# Self-test: nanobody swaps against TusB

The target is sulfurtransferase complex subunit TusB from Hahella.

Target sequence: MVLHIFNKGIRHRELLKTCAELIGPDDSLLLIEDGVIWAKEHRENALIQGLLDAGVKVYALKEDLMARGIAAADAIAIADYAQFVELTERHPRSVSWF

Starting nanobody, numbered straight along the chain: QVQLQESGGGLVQAGGSLRLSCAASGRTIGPLSMGWFRQAPGKEREFVAAISGIDDKTYDADSVKGRFAISRDNAKNTVYLQMNSLKPEDTAVYYCAAKKSVNRDYSAEEFDYWGQGTQVTVSS

In silico complex, binder last:
Amino acid sequence: MVLHIFNKGIRHRELLKTCAELIGPDDSLLLIEDGVIWAKEHRENALIQGLLDAGVKVYALKEDLMARGIAAADAIAIADYAQFVELTERHPRSVSWF
Amino acid sequence: QVQLQESGGGLVQAGGSLRLSCAASGRTIGPLSMGWFRQAPGKEREFVAAISGIDDKTYDADSVKGRFAISRDNAKNTVYLQMNSLKPEDTAVYYCAAKKSVNRDYSAEEFDYWGQGTQVTVSS
């Protein structure tokens, strides 16, 4: 179980693609900072939808969503700072995609 | 949008058991926190049980503790409520619900998606 933390926005689609290729089905993805843009609902978000379809748990940080006025898609869970700490404690290893 | 559909309700004698199912469609519910609520006629919706999207830890209302158990099967995109030692007081419409926020506040206003409900009737 690995927690993948991703903070890059729309201009870094290739980095997200690499992340998605390395994520396993028991891993989690946490979108923070500019990375929360990827939590938005739209039909063309194939990378995130592919992770969701593979059973990967996808979270977006509440504080970063609020700061940017972004509404997360239905299947994207919302974690605040306290839940961010819980996620890091639950996962033996974290990987940052900064 | 997440769509939730309950099944498994019906008429059962006091002391009996029932298992409710909540099938989700449209989107996976794996990272979401899930809950069961119930509503008897003329009463407000009442919390029954919840399961956390982070660690699958469960929480039960005092009125059902030791008798009901919430569980989930992410591969089937389904949440369950096992109901044992049923009492006439358990008679209600049971609602499945999901919340996007994975905080541990399970009040009804925290839930974003609701099923249509399934009737459970416990005869004496």

Every structure and every verdict on binding below is computed by structure prediction; none has been measured.

## Leucine 32 to isoleucine, lysine 100 to alanine

Q: The parent sequence, meaning the best design so far, is here the starting nanobody. Its Leu32 packs against the target's Ala77. Its Lys100 side chain hydrogen-bonds to the backbone of the target's Ala72 and lies against Ala72, Asp74 and Ile78, while its backbone pairs with that of Ile78. Pick the right word for the double variant's predicted binding: stronger or weaker?

A: Weaker, by prediction. Ile32 now only grazes Ala77. Ala100 keeps the backbone pairing and some contact with Ile78, but loses Ala72 and Asp74. Losing a long, positively charged side chain beside an acidic residue probably hurts, though the two swaps are not separated. The parent sequence stays as it was.

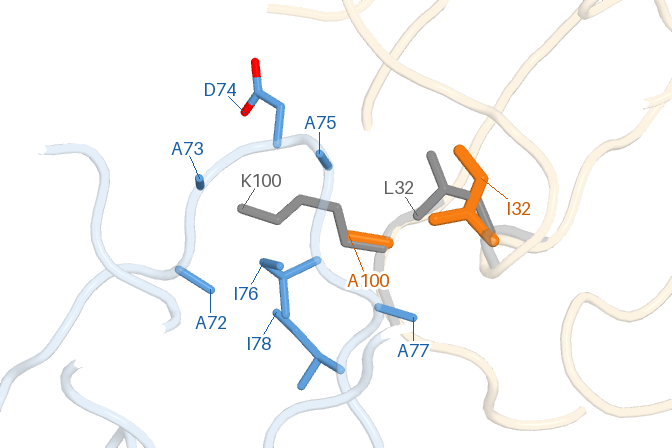
Leucine 32 to isoleucine and lysine 100 to alanine near target residues Ala72 to Ile78; old side chains gray, new ones orange, target residues blue. These views use one predicted model apiece and draw its polar contacts as dashes; the discussion ignores those that don't recur across predictions.

## Valine 102 to isoleucine, arginine 104 to tyrosine

Q: In the parent sequence, Val102 packs on the target's Tyr59, Ala79 and Gln83, and its backbone pairs with Ile78. Arg104 forms a salt bridge with the target's Glu86. True or false: the double variant is predicted to bind the target less tightly than the parent sequence does.

A: False; predicted binding is roughly equal. Ile102 keeps its neighbors and adds the target's Ala77, while Tyr104 trades the salt bridge for a hydrogen bond to Glu86. Both new side chains still suit their surroundings, which may be why little changes. With no gain, neither swap is carried forward.

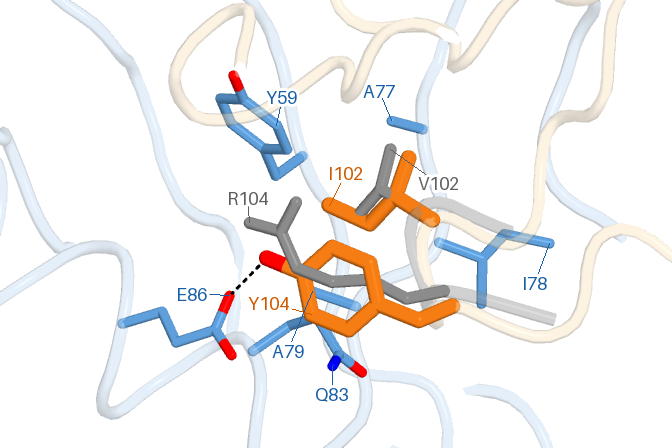
Valine 102 to isoleucine and arginine 104 to tyrosine, with target residues Tyr59, Ala77, Ile78, Ala79, Gln83 and Glu86.

## Glycine 30 to serine, proline 31 to asparagine, serine 101 to leucine, arginine 104 to tyrosine

Q: Gly30 just brushes the target's Lys57, and Pro31 packs on Lys57, Tyr59 and Ala77. Ser101 skims Ile78, and Arg104 holds its salt bridge with Glu86. Can the variant with all these swaps out-bind the parent sequence in the predictions?

A: Yes, it is predicted to. Asn31 keeps Lys57 and adds a side-chain hydrogen bond to the backbone of the target's Val58. Leu101 packs on Lys62 and Ile78, and Tyr104 hydrogen-bonds to Glu86. Ser30 touches no more than glycine did. The added polar and greasy contacts plausibly help, but the swaps came together, so none can take the credit. All are carried forward in the new parent sequence.

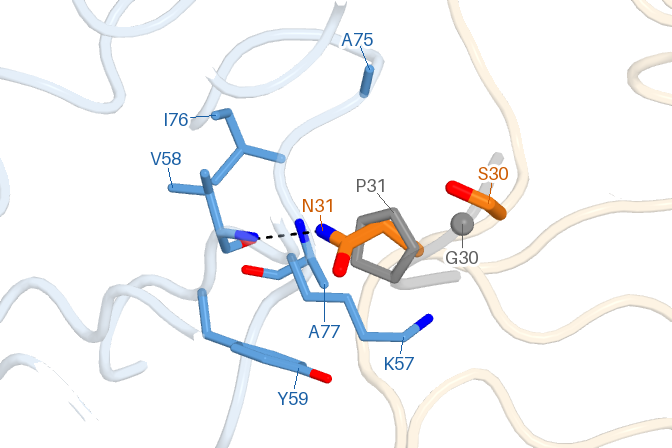
Proline 31 to asparagine and glycine 30 to serine, with target residues Lys57, Val58, Tyr59, Ala75, Ile76 and Ala77.

## Serine 30 to valine, asparagine 31 to isoleucine, leucine 101 to alanine, tyrosine 104 to aspartate

Q: The parent sequence's Ser30 grazes Lys57; Asn31 packs there and hydrogen-bonds to the backbone of Val58. Leu101 covers the target's Lys62 and Ile78, and Tyr104 hydrogen-bonds to Glu86. Pick the right word for this variant's predicted binding: stronger or weaker?

A: Weaker, the model says. Ile31 packs on the target's Gly55 and Lys57 but cannot replace the side-chain hydrogen bond. Ala101 hardly reaches Ile78, and neither Val30 nor Asp104 holds a steady contact. An aspartate facing Glu86 sets negative against negative, a likely part of the loss, though the swaps are not separated. The parent sequence is unchanged.

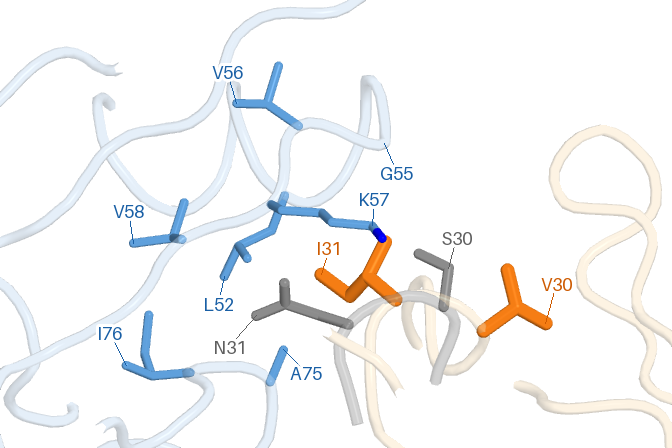
Asparagine 31 to isoleucine and serine 30 to valine, with target residues Leu52, Gly55, Val56, Lys57, Val58, Ala75 and Ile76.

## Leucine 32 to isoleucine

Q: Leu32 packs on the target's Ala77, and here it changes alone. True or false: the isoleucine variant is predicted to bind the target less tightly than the parent sequence does.

A: True; it is predicted to bind less tightly. Ile32 still packs on Ala77, so the listed contacts do not explain the drop. The two side chains are equally greasy but differently shaped, and leucine's shape may simply fit better. Leu32 stays.

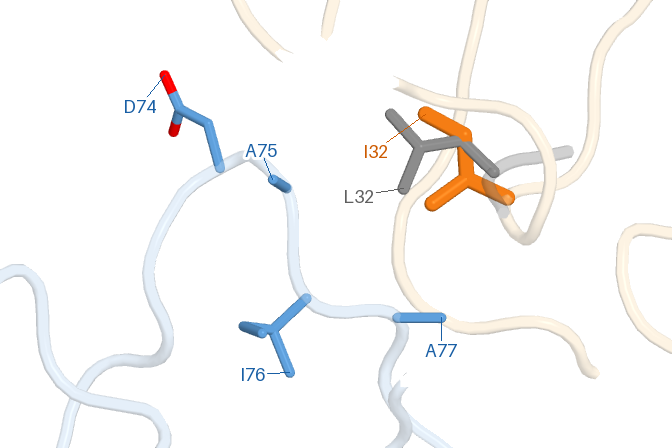
Leucine 32 to isoleucine, with target residues Asp74, Ala75, Ile76 and Ala77.

## Tyrosine 104 to leucine

Q: Tyr104 hydrogen-bonds to the target's Glu86 and packs against it. Can the leucine variant out-bind the parent sequence in the predictions?

A: No, it is predicted to fall short. Leu104 loses Glu86 and merely skims Gln83. Leucine's side chain can neither hydrogen-bond nor balance a charge, so Glu86 is probably left without a partner. This swap was made alone, so the loss belongs to it. Tyr104 remains.

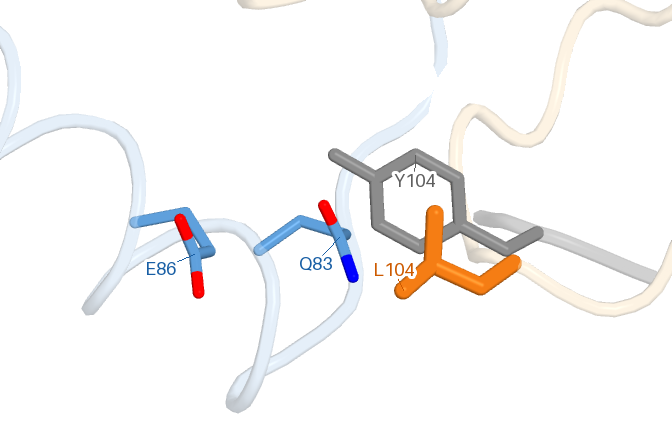
Tyrosine 104 to leucine, with target residues Gln83 and Glu86.

## Isoleucine 29 to threonine, tyrosine 104 to arginine

Q: Ile29 has no steady contact with the target, while Tyr104 hydrogen-bonds to Glu86. Pick the right word for the double variant's predicted binding: stronger or weaker?

A: Stronger, by prediction. Arg104 restores the salt bridge with Glu86, and Asn31's side chain gains a hydrogen bond to the backbone of the target's Ala75. Thr29 still touches nothing steadily. Opposite charges meeting at Glu86 are a plausible reason, but the share due to threonine is unknown. Both swaps join the parent sequence.

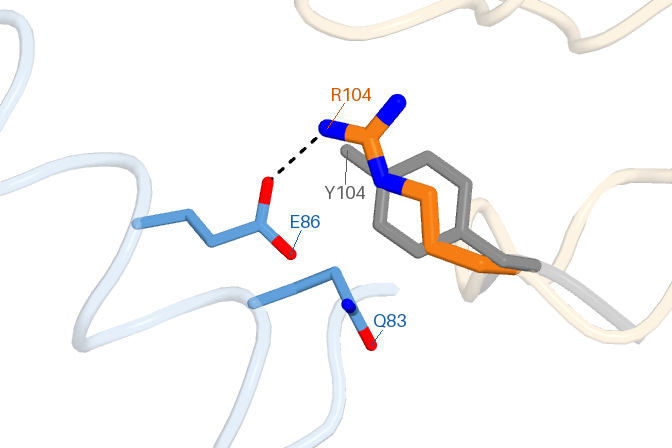
Tyrosine 104 to arginine, with target residues Gln83 and Glu86.

## Leucine 101 to isoleucine

Q: Leu101 packs on the target's Lys62 and Ile78. True or false: the isoleucine variant is predicted to bind the target less tightly than the parent sequence does.

A: True; the prediction is looser binding. Ile101 packs on the same two residues, so its contacts do not account for the loss. As the swap keeps the greasy character, side-chain shape may matter here. Leu101 is kept.

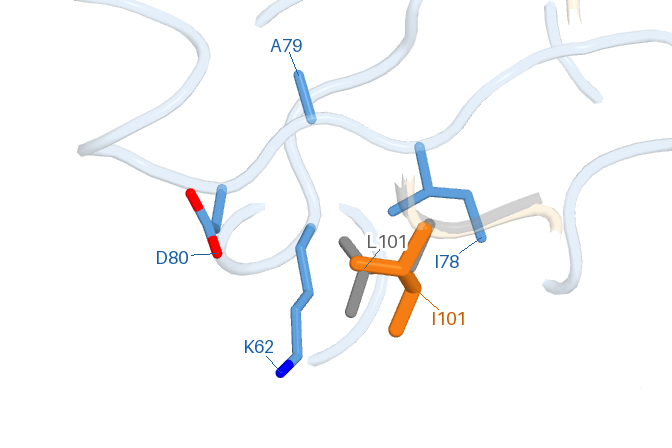
Leucine 101 to isoleucine, with target residues Lys62, Ile78, Ala79 and Asp80.

## Serine 30 to glycine, isoleucine 54 to phenylalanine, asparagine 103 to serine, arginine 104 to proline

Q: In the parent sequence, Ser30's backbone hydrogen-bonds to the target's Lys57. Ile54 packs on Tyr59 and Gln83, Asn103 packs on Gln83, and Arg104 forms a salt bridge with Glu86. Can this variant out-bind the parent sequence in the predictions?

A: No, it is predicted to fall far short. Phe54 spreads over the target's Tyr59, Glu86, Leu87 and Arg90, and Gly30 keeps its backbone bond. But Ser103 and Pro104 make only slight contact, and Gly53 loses its backbone hydrogen bond to Tyr59. The missing charge partner for Glu86 probably costs binding, though the blame cannot be divided. The parent sequence stands.

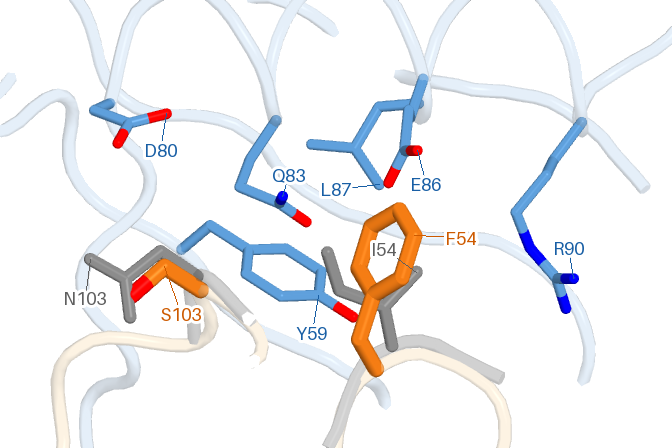
Isoleucine 54 to phenylalanine and asparagine 103 to serine, with target residues Tyr59, Asp80, Gln83, Glu86, Leu87 and Arg90.

## Asparagine 31 to aspartate, glycine 53 to serine, valine 102 to leucine, tyrosine 113 to histidine

Q: Asn31 packs on the target's Lys57, and its side chain hydrogen-bonds to the backbone of Val58 and Ala75. Gly53's backbone bonds to Lys57 and Tyr59. Val102 packs on Tyr59 and pairs with Ile78's backbone, and Tyr113 hydrogen-bonds to Asp74. Pick the right word for this variant's predicted binding: stronger or weaker?

A: Much weaker, according to the model. Asp31 keeps Val58 but loses the bond to Ala75, and Ser53 loses Tyr59. Leu102 adds Ala77, and His113 still bonds at Asp74. Elsewhere, backbone hydrogen bonds from Gln1, Val2 and Ser30 vanish. So many lost polar contacts may explain the drop, but no single swap can be blamed. None is kept.

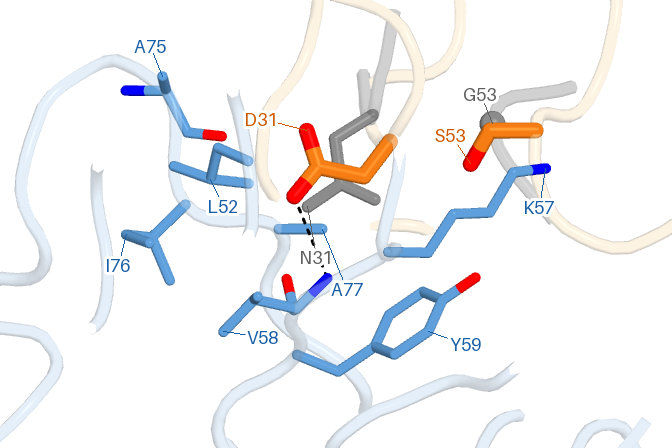
Asparagine 31 to aspartate and glycine 53 to serine, with target residues Leu52, Lys57, Val58, Tyr59, Ala75, Ile76 and Ala77.

## Asparagine 31 to valine, asparagine 103 to histidine

Q: Asn31 packs on Lys57 and hydrogen-bonds to the backbone of the target's Val58 and Ala75; Asn103 packs on Gln83. True or false: the double variant is predicted to bind the target less tightly than the parent sequence does.

A: True; it is predicted to bind far less tightly. The model finds no reliable placement for the new side chains, so there are no contacts to compare. Valine's side chain cannot hydrogen-bond as asparagine's does, which may contribute, but the histidine's effect is not separated. Both asparagines stay.

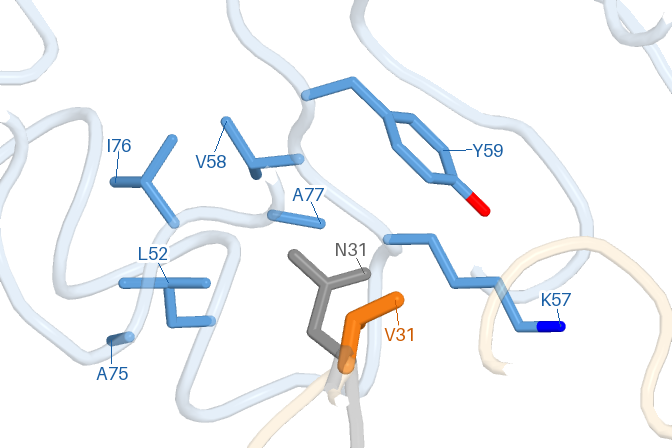
Asparagine 31 to valine, with target residues Leu52, Lys57, Val58, Tyr59, Ala75, Ile76 and Ala77.

## Asparagine 31 to tyrosine

Q: The same Asn31, with its side-chain bonds to the backbone of Val58 and Ala75, now changes alone. Can the tyrosine variant out-bind the parent sequence in the predictions?

A: No, it is expected to fall short. Tyr31 packs on the target's Leu52, Gly55 and Lys57 and hydrogen-bonds to the backbone of Gly55, but gives up Val58 and Ala75. Ser30's backbone bond to Lys57 also goes. The larger side chain probably finds more surface at the cost of better-placed polar contacts. Asn31 is retained.

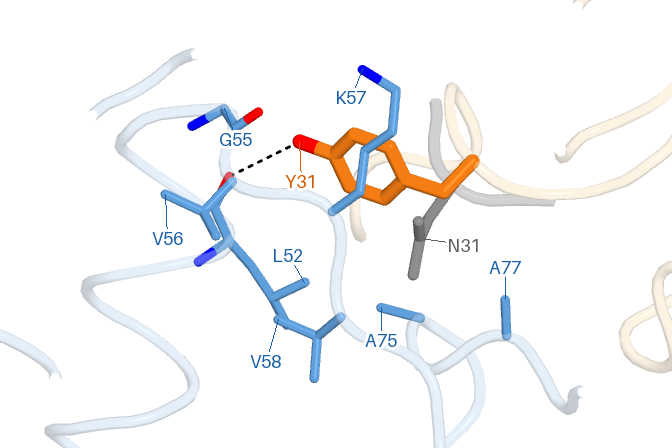
Asparagine 31 to tyrosine, with target residues Leu52, Gly55, Val56, Lys57, Val58, Ala75 and Ala77.

## Isoleucine 54 to lysine, aspartate 55 to isoleucine, lysine 100 to arginine, valine 102 to alanine

Q: Ile54 packs on the target's Tyr59 and Gln83, and Asp55 on Arg90. Lys100 hydrogen-bonds to the backbone of Ala72 and Ala73, and Val102 packs on Tyr59. Pick the right word for this variant's predicted binding: stronger or weaker?

A: Much weaker, by prediction. No dependable placement emerges, so the contacts cannot say why. Putting a charge at 54 and removing one at 55 may both disturb the fit, but the swaps are not separated. The parent sequence is untouched.

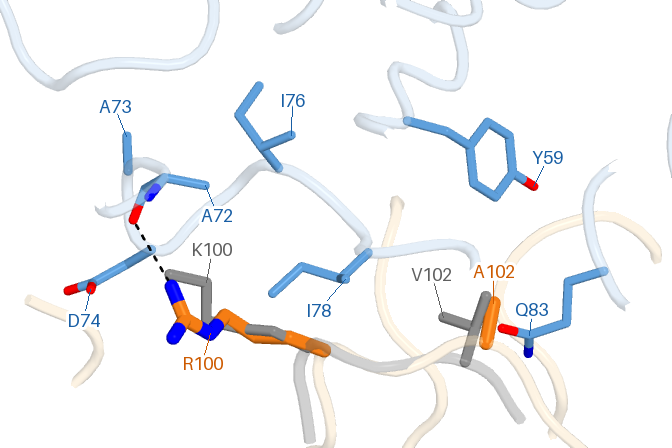
Lysine 100 to arginine and valine 102 to alanine, with target residues Tyr59, Ala72, Ala73, Asp74, Ile76, Ile78 and Gln83.

## Leucine 101 to aspartate, valine 102 to leucine

Q: Leu101 packs on the target's Lys62 and Ile78; Val102 packs on Tyr59 and pairs with Ile78's backbone. True or false: the double variant is predicted to bind the target less tightly than the parent sequence does.

A: True; looser binding is predicted. Asp101 does form a salt bridge with Lys62, and Leu102 adds Ala77. Yet Ser30 and Gly53 lose their backbone hydrogen bonds to the target's strand, which may outweigh the new charge pair. Neither swap is adopted.

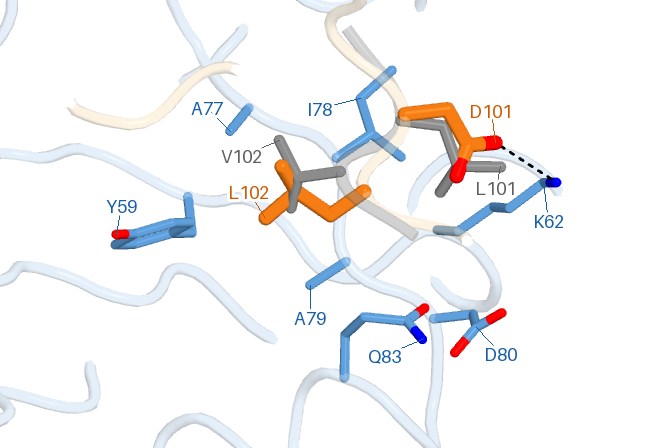
Valine 102 to leucine and leucine 101 to aspartate, with target residues Tyr59, Lys62, Ala77, Ile78, Ala79, Asp80 and Gln83.

## Isoleucine 54 to tyrosine, lysine 100 to valine

Q: Ile54 packs on the target's Tyr59 and Gln83. Lys100 hydrogen-bonds to the backbone of Ala72 and Ala73, packs on Asp74, and pairs with Ile78's backbone. Can the double variant out-bind the parent sequence in the predictions?

A: No, it is predicted to fall far short. Tyr54 gains contacts with Glu86, Leu87 and Arg90, but Val100 keeps only Ile78, and Asn31 loses Lys57 and Val58. Valine cannot supply lysine's charge or hydrogen bonds, a likely cost, though the tyrosine may share the blame. Ile54 and Lys100 remain.

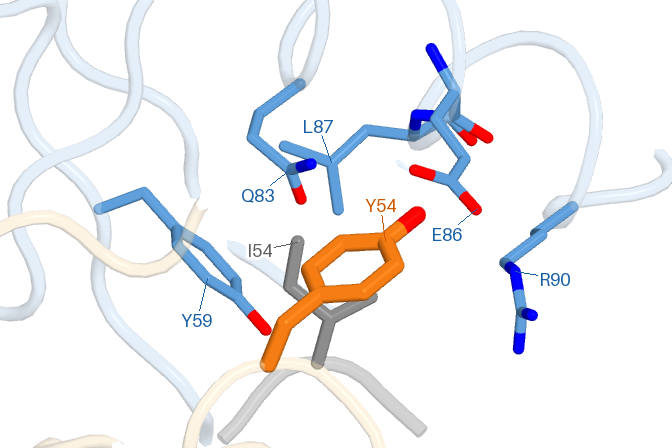
Isoleucine 54 to tyrosine, with target residues Tyr59, Gln83, Glu86, Leu87 and Arg90.

## Threonine 28 to isoleucine

Q: Thr28 only grazes the target's Ala75. Pick the right word for the isoleucine variant's predicted binding: stronger or weaker?

A: Stronger, the model predicts. Ile28 packs on Ala75, a small greasy residue that plausibly suits a greasier partner. Ile54 also reaches Leu87, and Asp56 forms a salt bridge with Lys57, though Leu101 loses Lys62. The swap was made alone, so the gain belongs to it, and it enters the parent sequence.

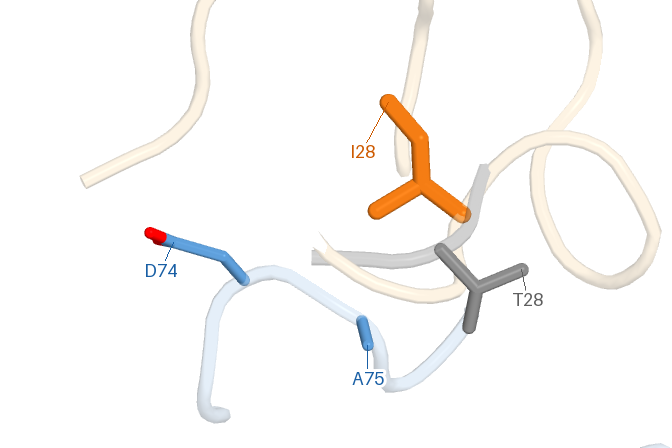
Threonine 28 to isoleucine, with target residues Asp74 and Ala75.

## The best design

This last parent sequence is the overall best, predicted to bind far better than the start. It differs by Ile28, Thr29, Ser30, Asn31 and Leu101; position 104 is arginine again, as it began.

Final sequence: QVQLQESGGGLVQAGGSLRLSCAASGRITSNLSMGWFRQAPGKEREFVAAISGIDDKTYDADSVKGRFAISRDNAKNTVYLQMNSLKPEDTAVYYCAAKKLVNRDYSAEEFDYWGQGTQVTVSS

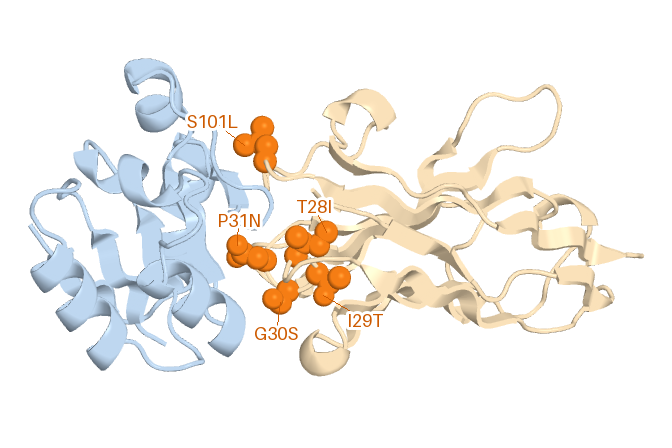
The whole final complex, target pale blue and binder pale orange, with side chains that differ from the start as orange spheres.

## What this target wants from a binder

The predictions favor a greasy side chain at binder position 28, against the target's Ala75, and leucine at 32, against Ala77; isoleucine at 32 loses even when changed alone. Position 31 favors asparagine, whose side chain reaches the backbone of Val58 and Ala75. Tyrosine there loses on its own, while isoleucine, valine and aspartate lose only in company, so their cases are less certain.

Around the target's Glu86, position 104 favors arginine, with tyrosine a workable substitute. Leucine loses alone; aspartate and proline sit in losing combinations. Lysine at 100 serves the stretch from Ala72 to Asp74, and every combination replacing it loses. Leucine is favored at 101: isoleucine loses alone, and a salt bridge to Lys62 does not rescue aspartate's combination.

With more doubt, the predictions favor keeping Ile54, Gly53, Asp55 and Val102, since no combination changing them improves on its parent, although isoleucine at 102 appears in one that ties. The broader caution is that extra contact is not enough: larger side chains at 31 and 54 touch more of the target, yet their variants are predicted to bind less well.